Substitutions in a minibinder against an Archangium YjfA family protein

The target is a YjfA family protein from Archangium.

Target sequence: MKKLLMPITMLTLAACGGAPTEGTDDTTGAVEQGAGGCNGSCVNKSPITTGCDNDAVSVYNQKAPIYGAAGSAAGSGAYLGYVELRWSASCQANWARVVVTNSAMRGKSVEVVLQEYNYGGRVLEWFTVPSNAPIPYYIWTGMWDGQVDMRGCGWIEWANQANCTNWG

Starting binder sequence: MDLDNAIVLARFTSRDAESGKSFIVDFIREKGAPPDSVYVLITDPEGVPEADKKRPVNFLVMLLRQGQLFPR

This is the structural model for those sequences.
Amino acid sequence: MKKLLMPITMLTLAACGGAPTEGTDDTTGAVEQGAGGCNGSCVNKSPITTGCDNDAVSVYNQKAPIYGAAGSAAGSGAYLGYVELRWSASCQANWARVVVTNSAMRGKSVEVVLQEYNYGGRVLEWFTVPSNAPIPYYIWTGMWDGQVDMRGCGWIEWANQANCTNWG
Amino acid sequence: MDLDNAIVLARFTSRDAESGKSFIVDFIREKGAPPDSVYVLITDPEGVPEADKKRPVNFLVMLLRQGQLFPR
Repeated sequence: MKKLLMPITMLTLAACGGAPTEGTDDTTGAVEQGAGGCNGSCVNKSPITTGCDNDAVSVYNQKAPIYGAAGSAAGSGAYLGYVELRWSASCQANWARVVVTNSAMRGKSVEVVLQEYNYGGRVLEWFTVPSNAPIPYYIWTGMWDGQVDMRGCGWIEWANQANCTNWG
Repeated sequence: MDLDNAIVLARFTSRDAESGKSFIVDFIREKGAPPDSVYVLITDPEGVPEADKKRPVNFLVMLLRQGQLFPR
């Protein structure tokens, strides 16, 4: 098991542009599952393969916007997409989702994290938007217990900053 | 820093959606250290390439600098 210790003050924000694209199938290749629900705990399971997304809603109907910086392929101030906190009543679970709405973001990286109130974090996903991706393009985290306050935070390469939903 | 005397401030399971491989990112502070003395500890049992760990770690550091990593 490898461990790496790094002081925060020495970390650089490296450009994630040009991250490898592998054409993985998390948004398009999920095998259809039976009726929504987890076999046991939903924690860290896919909301797609479990069927939990079938009844999901966005908490507070909130879409937290993500805007481009000067280095963005879409240009400074361009709307790139948004982050949502998802909730499934059938699964009693939350997850975070980023929706990319700007086609200039094809080939760019996306990060999304599900945070728990008073804990700091739970699950982080990252992915490169395929060069031929349909827009809107979706990326999501695994699920966590919907009985605790959670939020989603997201970033799309080269957004001016990450943005987060309200807690819910 | 003394890892035996460290407090985990936040823990993330970071998963590369493309490969399905995961690693753990801990934000830690040594007991008694100043509040801004924070380190990243990466635990990587699956051997994720270093380039692939840099992106998610940089995102989490961005949240920290925005005051959004520790949501309290």

All structures and binding effects described here are computed, not measured.

The P56T/Q68K mutant is likely a far better binder than its parent sequence, the starting design. In the binder's helix, P56 lies against target L124 and W126. Threonine keeps the L124 contact and adds a hydrogen bond to target E111, which proline cannot donate. K68 preserves the loop's backbone hydrogen bonds to target Q115 and R151, while binder V48 and D52 come to rest on W126. The new hydrogen bond may contribute, but the substitutions are not tested separately. Both are carried forward in the new parent sequence.

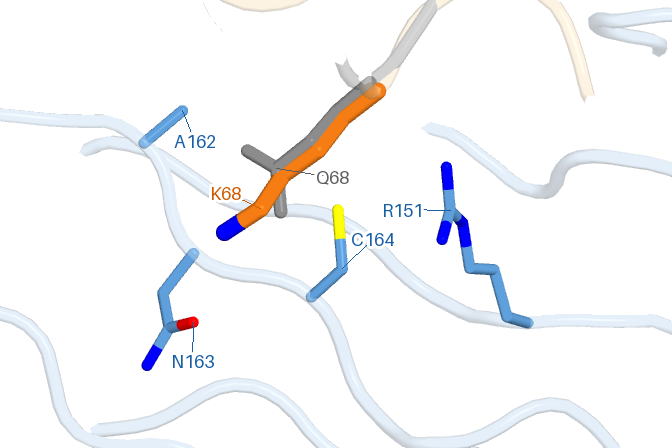
The Q68K site beside target R151, A162, N163 and C164, with the old side chain gray, the new one orange and target residues blue. Here and below, any dashes link polar atoms that lie close in one sampled model; a bond that most other predictions lack is treated as absent in the text.

The D16E/L63F mutant is predicted to be a much worse binder than the parent sequence. E16, in the binder's first strand, touches target W126 as aspartate does. In the helix, L63 sits on target C153 and A162, and phenylalanine extends to Q115 and C164 as well. The pose shifts, and binder S14 leaves target L124. The ring may be too bulky here, though D16E could share responsibility. Neither is kept.

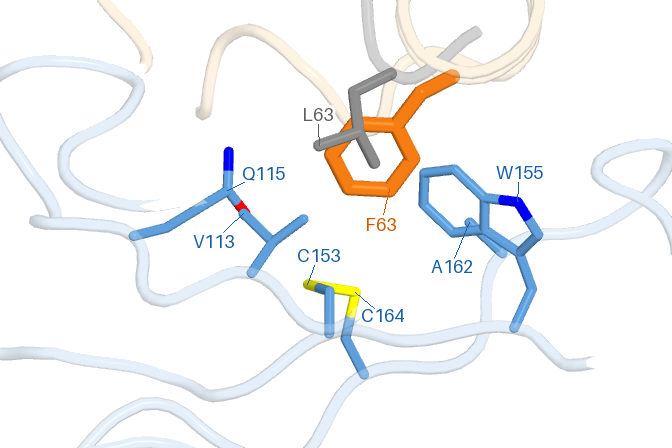
L63F among target V113, Q115, C153, W155, A162 and C164.

The L41Y/D44E change is expected to hurt binding. L41, in the binder's third strand, contacts target K3 and L5, whereas tyrosine retains only L5. Loop residue D44 grazes target K2, and glutamate finds no lasting partner. Farther away, binder R15 loses its backbone hydrogen bond to target W126, suggesting a disturbance of the strand pairing between the proteins. The parent sequence stands.

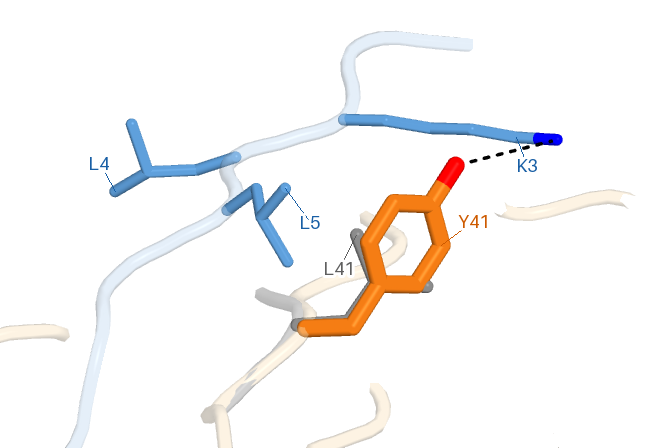
L41Y next to target K3, L4 and L5.

Set against the parent sequence, the I28L/D36Y mutant is modelled to bind more tightly. I28, in the binder's second strand, touches target L5, but leucine does not, and loop position 36 has no steady target contact as either residue. Binder R72 gains a backbone hydrogen bond to target Y117, while F27, V38 and L64 release target I8. These contacts do not readily explain the gain. Both substitutions join the parent sequence.

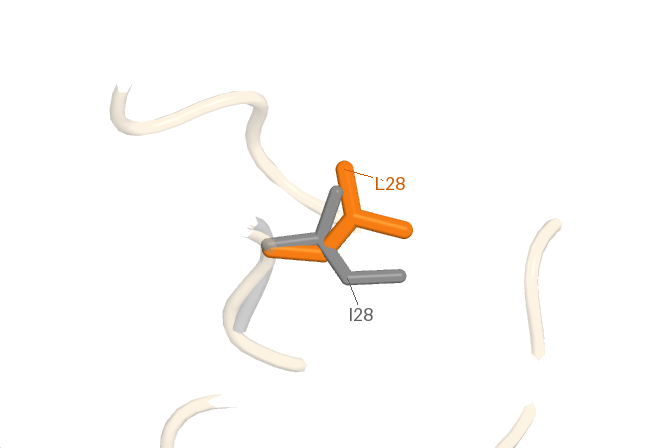
I28L, with the old binder laid onto the new pose and no target residue near enough to draw.

For G20P/V48R, the predicted consequence for complex formation is a large loss. Binder position 20, in the second strand, makes no stable target contact before or after. Loop residue 48 touches target W126 as either valine or arginine, but the pose moves and binder R15 and D16 lose their hold on W126. Proline may strain a backbone suited to glycine, or the long, charged arginine may crowd the indole ring. Both are discarded.

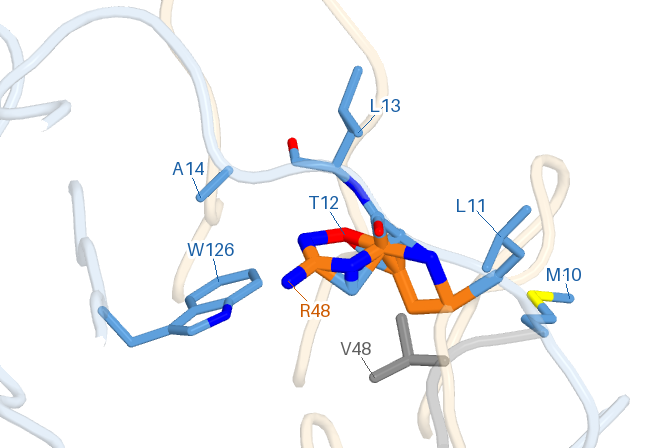
V48R with target W126 and the stretch from M10 to A14.

When F12H/T13V is introduced into the parent sequence, predicted binding is weakened. In the binder's first strand, F12 covers target V113, G120 and G121. The smaller, more polar histidine hydrogen-bonds to the G121 backbone but gives up V113 and G120. V13 keeps threonine's backbone pairing with target L124 and loses that with R122, and the pose shifts. Reduced nonpolar packing and shorter pairing are both plausible causes, and the mutant is dropped.

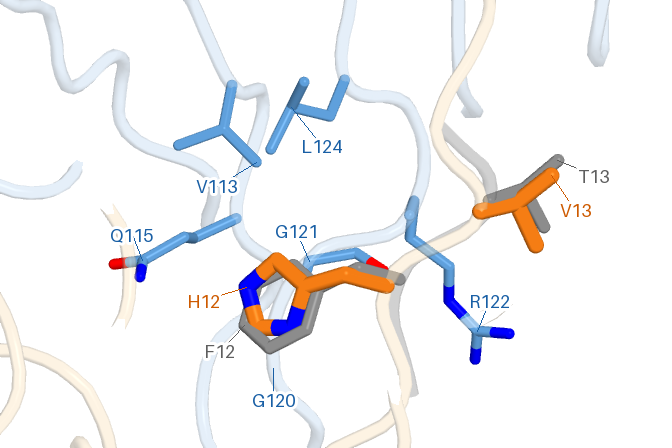
F12H and T13V near target V113, Q115, G120, G121, R122 and L124.

A binder carrying A10N/G20R is likely far poorer than the parent sequence. A10, in its first strand, lies against target G120, while G20 has no steady partner. The mutant yields no reliable pose, so its contacts cannot be read. Asparagine may be too large for the close approach to G120. Alternatively, the binder's fold may need glycine at 20, which would also fit G20P/V48R. Neither substitution is retained.

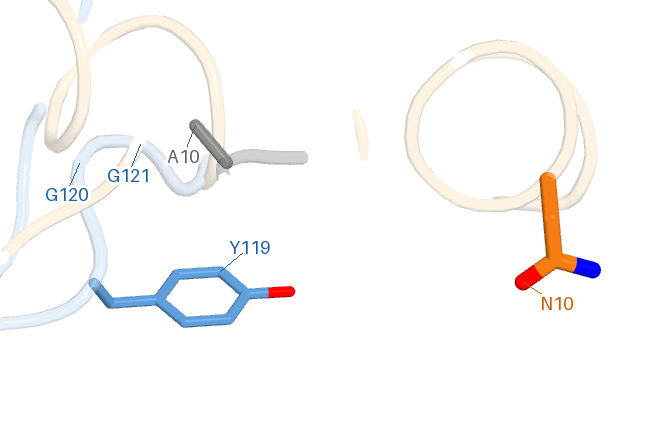
A10N near target Y119, G120 and G121, with the mutant laid onto the earlier design's pose.

Toward this target, the L60I/M62H mutant is computed to be a much worse binder than the parent sequence. Both positions are in the binder's helix, where L60 meets target L124 and M62 lies on W155, Q161 and A162. No dependable placement emerges for the mutant. Isoleucine branches near the backbone and suits helices less well, while histidine lacks methionine's flexible, nonpolar reach, so either could spoil the fit. The parent sequence is unchanged.

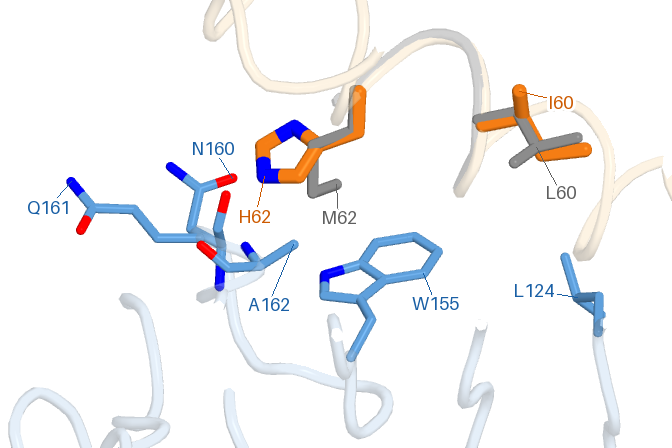
M62H and L60I with target L124, W155, N160, Q161 and A162.

The F12Y/F23Y change is predicted to hurt binding severely. Each substitution adds a hydroxyl to a ring on a binder strand. Y12 keeps target V113 and G121 and hydrogen-bonds to Q115, but loses G120. Y23 loses the contact that phenylalanine makes with target W126, and in the shifted pose binder A17 and V48 also let go of W126. As with H12, a new hydrogen bond apparently fails to offset the lost packing. Both phenylalanines stay.

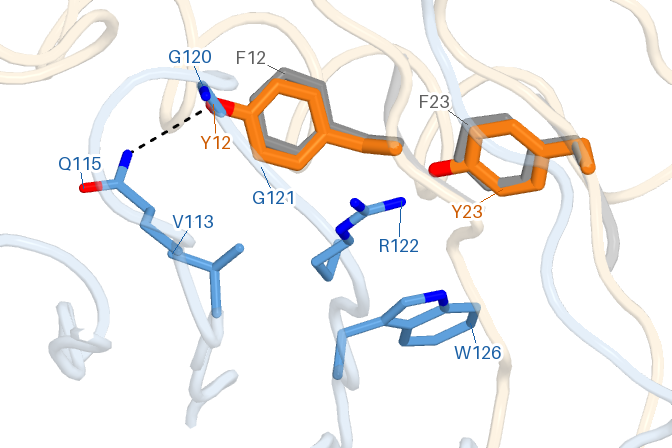
F12Y and F23Y with target V113, Q115, G120, G121, R122 and W126, the old binder laid onto the new pose.

Compared with the parent sequence, the D52P mutant is expected to bind far more weakly. D52, in the binder's helix, rests against target W126, and with proline there the complex cannot be placed with confidence. Proline removes both the carboxylate and the backbone NH, so it may distort the helix or the local packing around W126. Aspartate is retained.

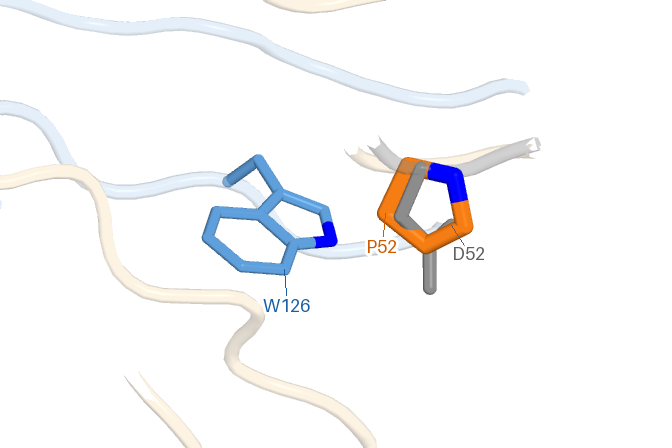
D52P beside target W126, with the mutant laid onto the earlier design's pose.

The modelled effect of A17G/E18D on complex formation is a large loss. In the loop after the binder's first strand, A17 touches target E125 and F127 and pairs with the W126 backbone, while E18 leans on F127. Neither replacement holds a steady contact, and the binder adopts a different pose. Glycine's flexibility and aspartate's shorter reach may loosen this end of the strand pairing. Neither is carried forward.

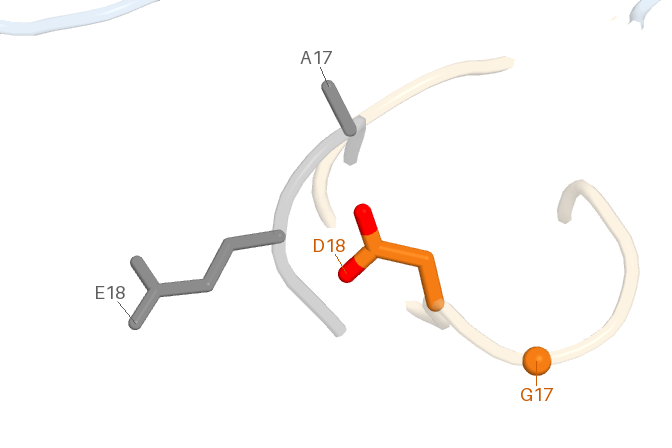
E18D and A17G, with the old binder laid onto the new pose and no target residue within drawing range.

When S14A is introduced into the parent sequence, predicted binding is improved. This residue of the binder's first strand lies against target L124 and W126 as either serine or alanine, and the only contact lost is a distant one, between binder P71 and target Y119. Removing a hydroxyl from a snug, nonpolar site probably lowers the cost of shedding water. S14A becomes part of the parent sequence.

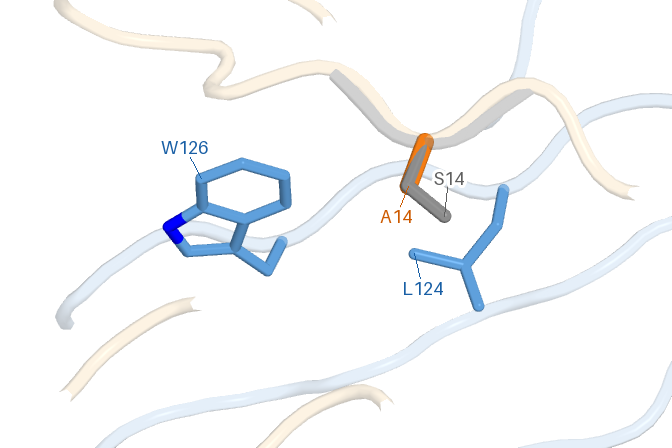
S14A against target L124 and W126, with the old binder laid onto the new pose.

With A14Q, the binder is likely much poorer than the parent sequence. Glutamine still touches target L124 but loses W126, and the pose shifts. Neighboring binder R15 loses its backbone hydrogen bond to L124 and its salt bridge to target E125. Together, serine, alanine and glutamine suggest a site that prefers a small, nonpolar side chain. Alanine remains.

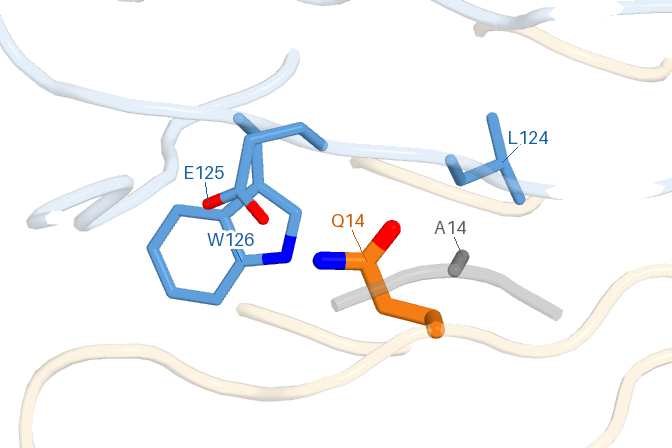
A14Q with target L124, E125 and W126.

The T13Q/D44A mutant is predicted to be a far worse binder than the parent sequence. Q13 preserves the first strand's backbone pairing with target R122 and L124 and adds a hydrogen bond to target N44. Binder loop position 44, without a steady partner as aspartate, now pairs with the backbone of target K2. However, the pose shifts, and binder R55 loses its salt bridge to target E111 and its packing on W155, which may outweigh the additions. The mutant is set aside.

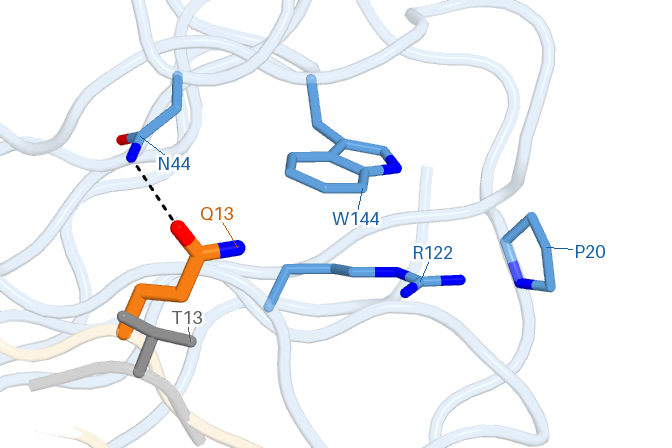
T13Q among target P20, N44, R122 and W144.

The T13M/D44L change is expected to hurt binding greatly. M13 maintains the backbone pairing with target R122 and L124, and L44 merely brushes target M1 and K2. Again the binder moves, and its R55 parts from target E111 and W155. Seeing the same losses with different side chains suggests that removing T13 or D44 matters more than what replaces it. Both are restored.

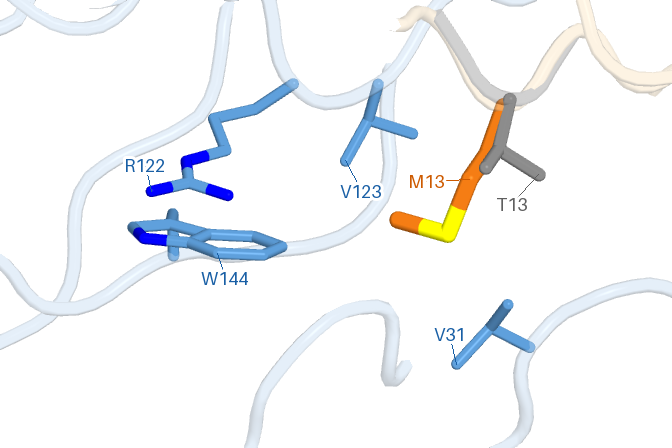
T13M near target V31, R122, V123 and W144, with the old binder laid onto the new pose.

Relative to the parent sequence, the Y39M/D52I mutant is computed to bind much more weakly. Y39, in the binder's third strand, contacts target L5, and methionine does not. I52 still touches target W126, but the pose shifts and binder A14, F23 and V48 all lose that ring. As with proline, replacing D52 may unsettle the cluster around W126, although Y39M could also be responsible. Neither is adopted.

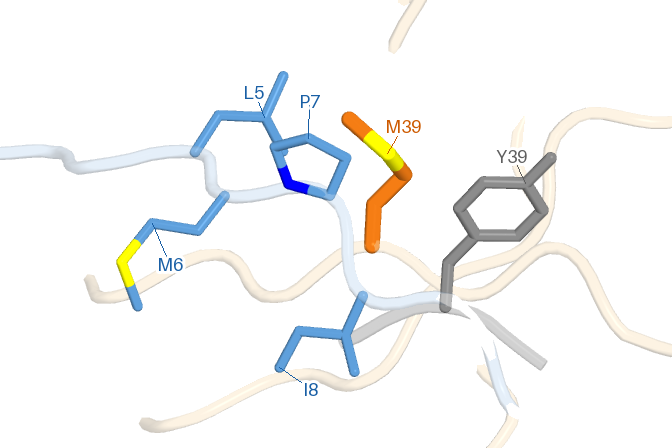
Y39M beside target L5, M6, P7 and I8.

For V38E, the prediction for complex formation is no appreciable difference. V38, in the binder's third strand, has no steady target contact in the parent sequence. Glutamate touches target I8 and pairs with its backbone, and binder F27 regains I8 too, while P71 leaves target Y117. Contacts with the target's N-terminal segment seem to be worth little, consistent with I28L/D36Y. Valine is kept.

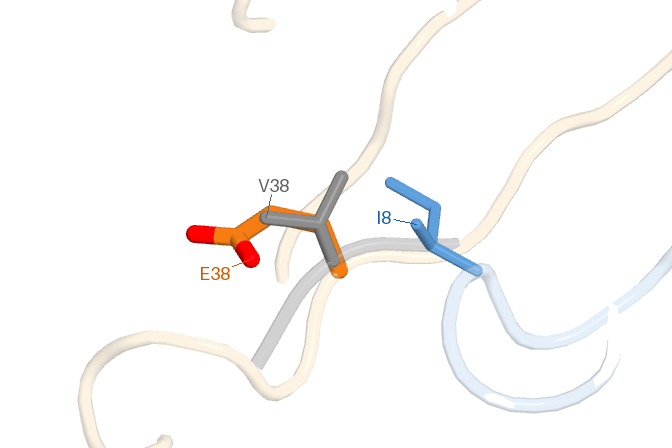
V38E next to target I8, with the old binder laid onto the new pose.

When D44A alone is introduced into the parent sequence, predicted binding is sharply weakened. This binder loop aspartate has no lasting target contact, yet the mutant gives no trustworthy pose, so interface contacts do not explain the result. D44 may support the binder's own loop, which would fit the setbacks in the mutants containing glutamate or leucine here. It also means that T13Q need not have caused the earlier loss. D44 stays.

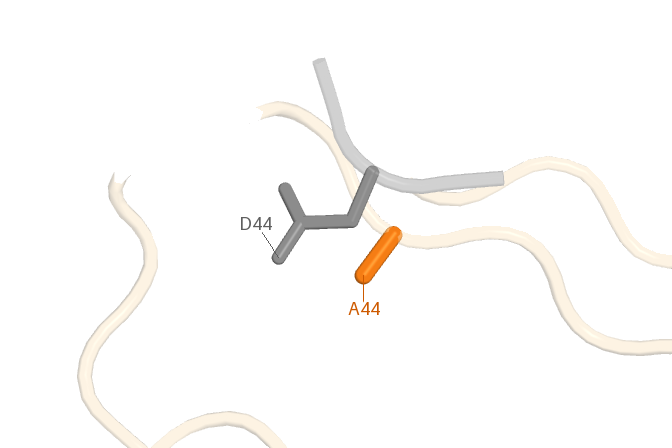
D44A, with the mutant laid onto the earlier design's pose and no target residue close enough to show.

The T43W mutant is likely on par with the parent sequence. T43, in the binder's third strand, has no steady target partner, and tryptophan only skims target K2 and K3. The large ring apparently finds room but no pocket to fill. The substitution is not carried forward.

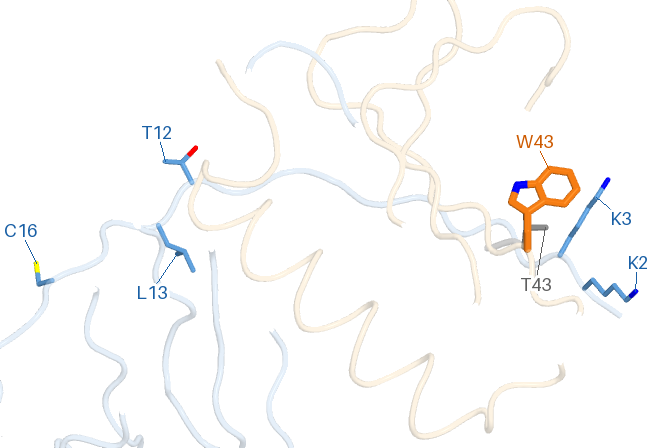
T43W with target K2, K3, T12, L13 and C16.

The best design overall carries S14A/I28L/D36Y/P56T/Q68K. It has a confidently modelled interface and is predicted to bind far better than the starting design.

Final binder sequence: MDLDNAIVLARFTARDAESGKSFIVDFLREKGAPPYSVYVLITDPEGVPEADKKRTVNFLVMLLRQGKLFPR

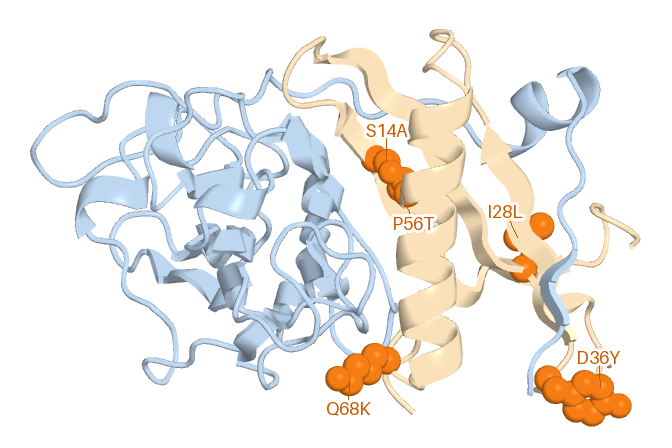
The whole final complex, with the target pale blue, the binder pale orange and side chains that differ from the start as orange spheres.

The predictions favor a binder that pairs a strand with target R122 through W126 and surrounds L124 and W126 with close-fitting side chains. Binder T13, R15 and A17 supply the backbone hydrogen bonds, and R15 adds a salt bridge to target E125. Position 14 does best small and nonpolar. Phenylalanines at 12 and 23 cover target V113 and W126, respectively, and binder V48 and D52 complete the packing around W126.

Along the binder's helix, the favored design offers target E111 a positive charge from R55 and a hydroxyl from T56. Nonpolar F59, L60, M62 and L63 cover the surface formed by target V113, L124, C153, W155 and A162, and the backbone of binder K68 and L69 holds target Q115. Several of these preferences rest on paired substitutions or on modelled contacts alone.

The predictions argue against a long polar side chain at binder position 14, proline at 52 and replacement of D44. Less directly, they disfavor polar rings at 12 and 23, extra bulk at 10 and 63, shorter side chains at 17 and 18, and loss of G20. Added contacts with the target's N-terminal segment bring no predicted benefit, and new hydrogen bonds do not appear to pay when they come at the expense of the strand pairing or the packing around W126.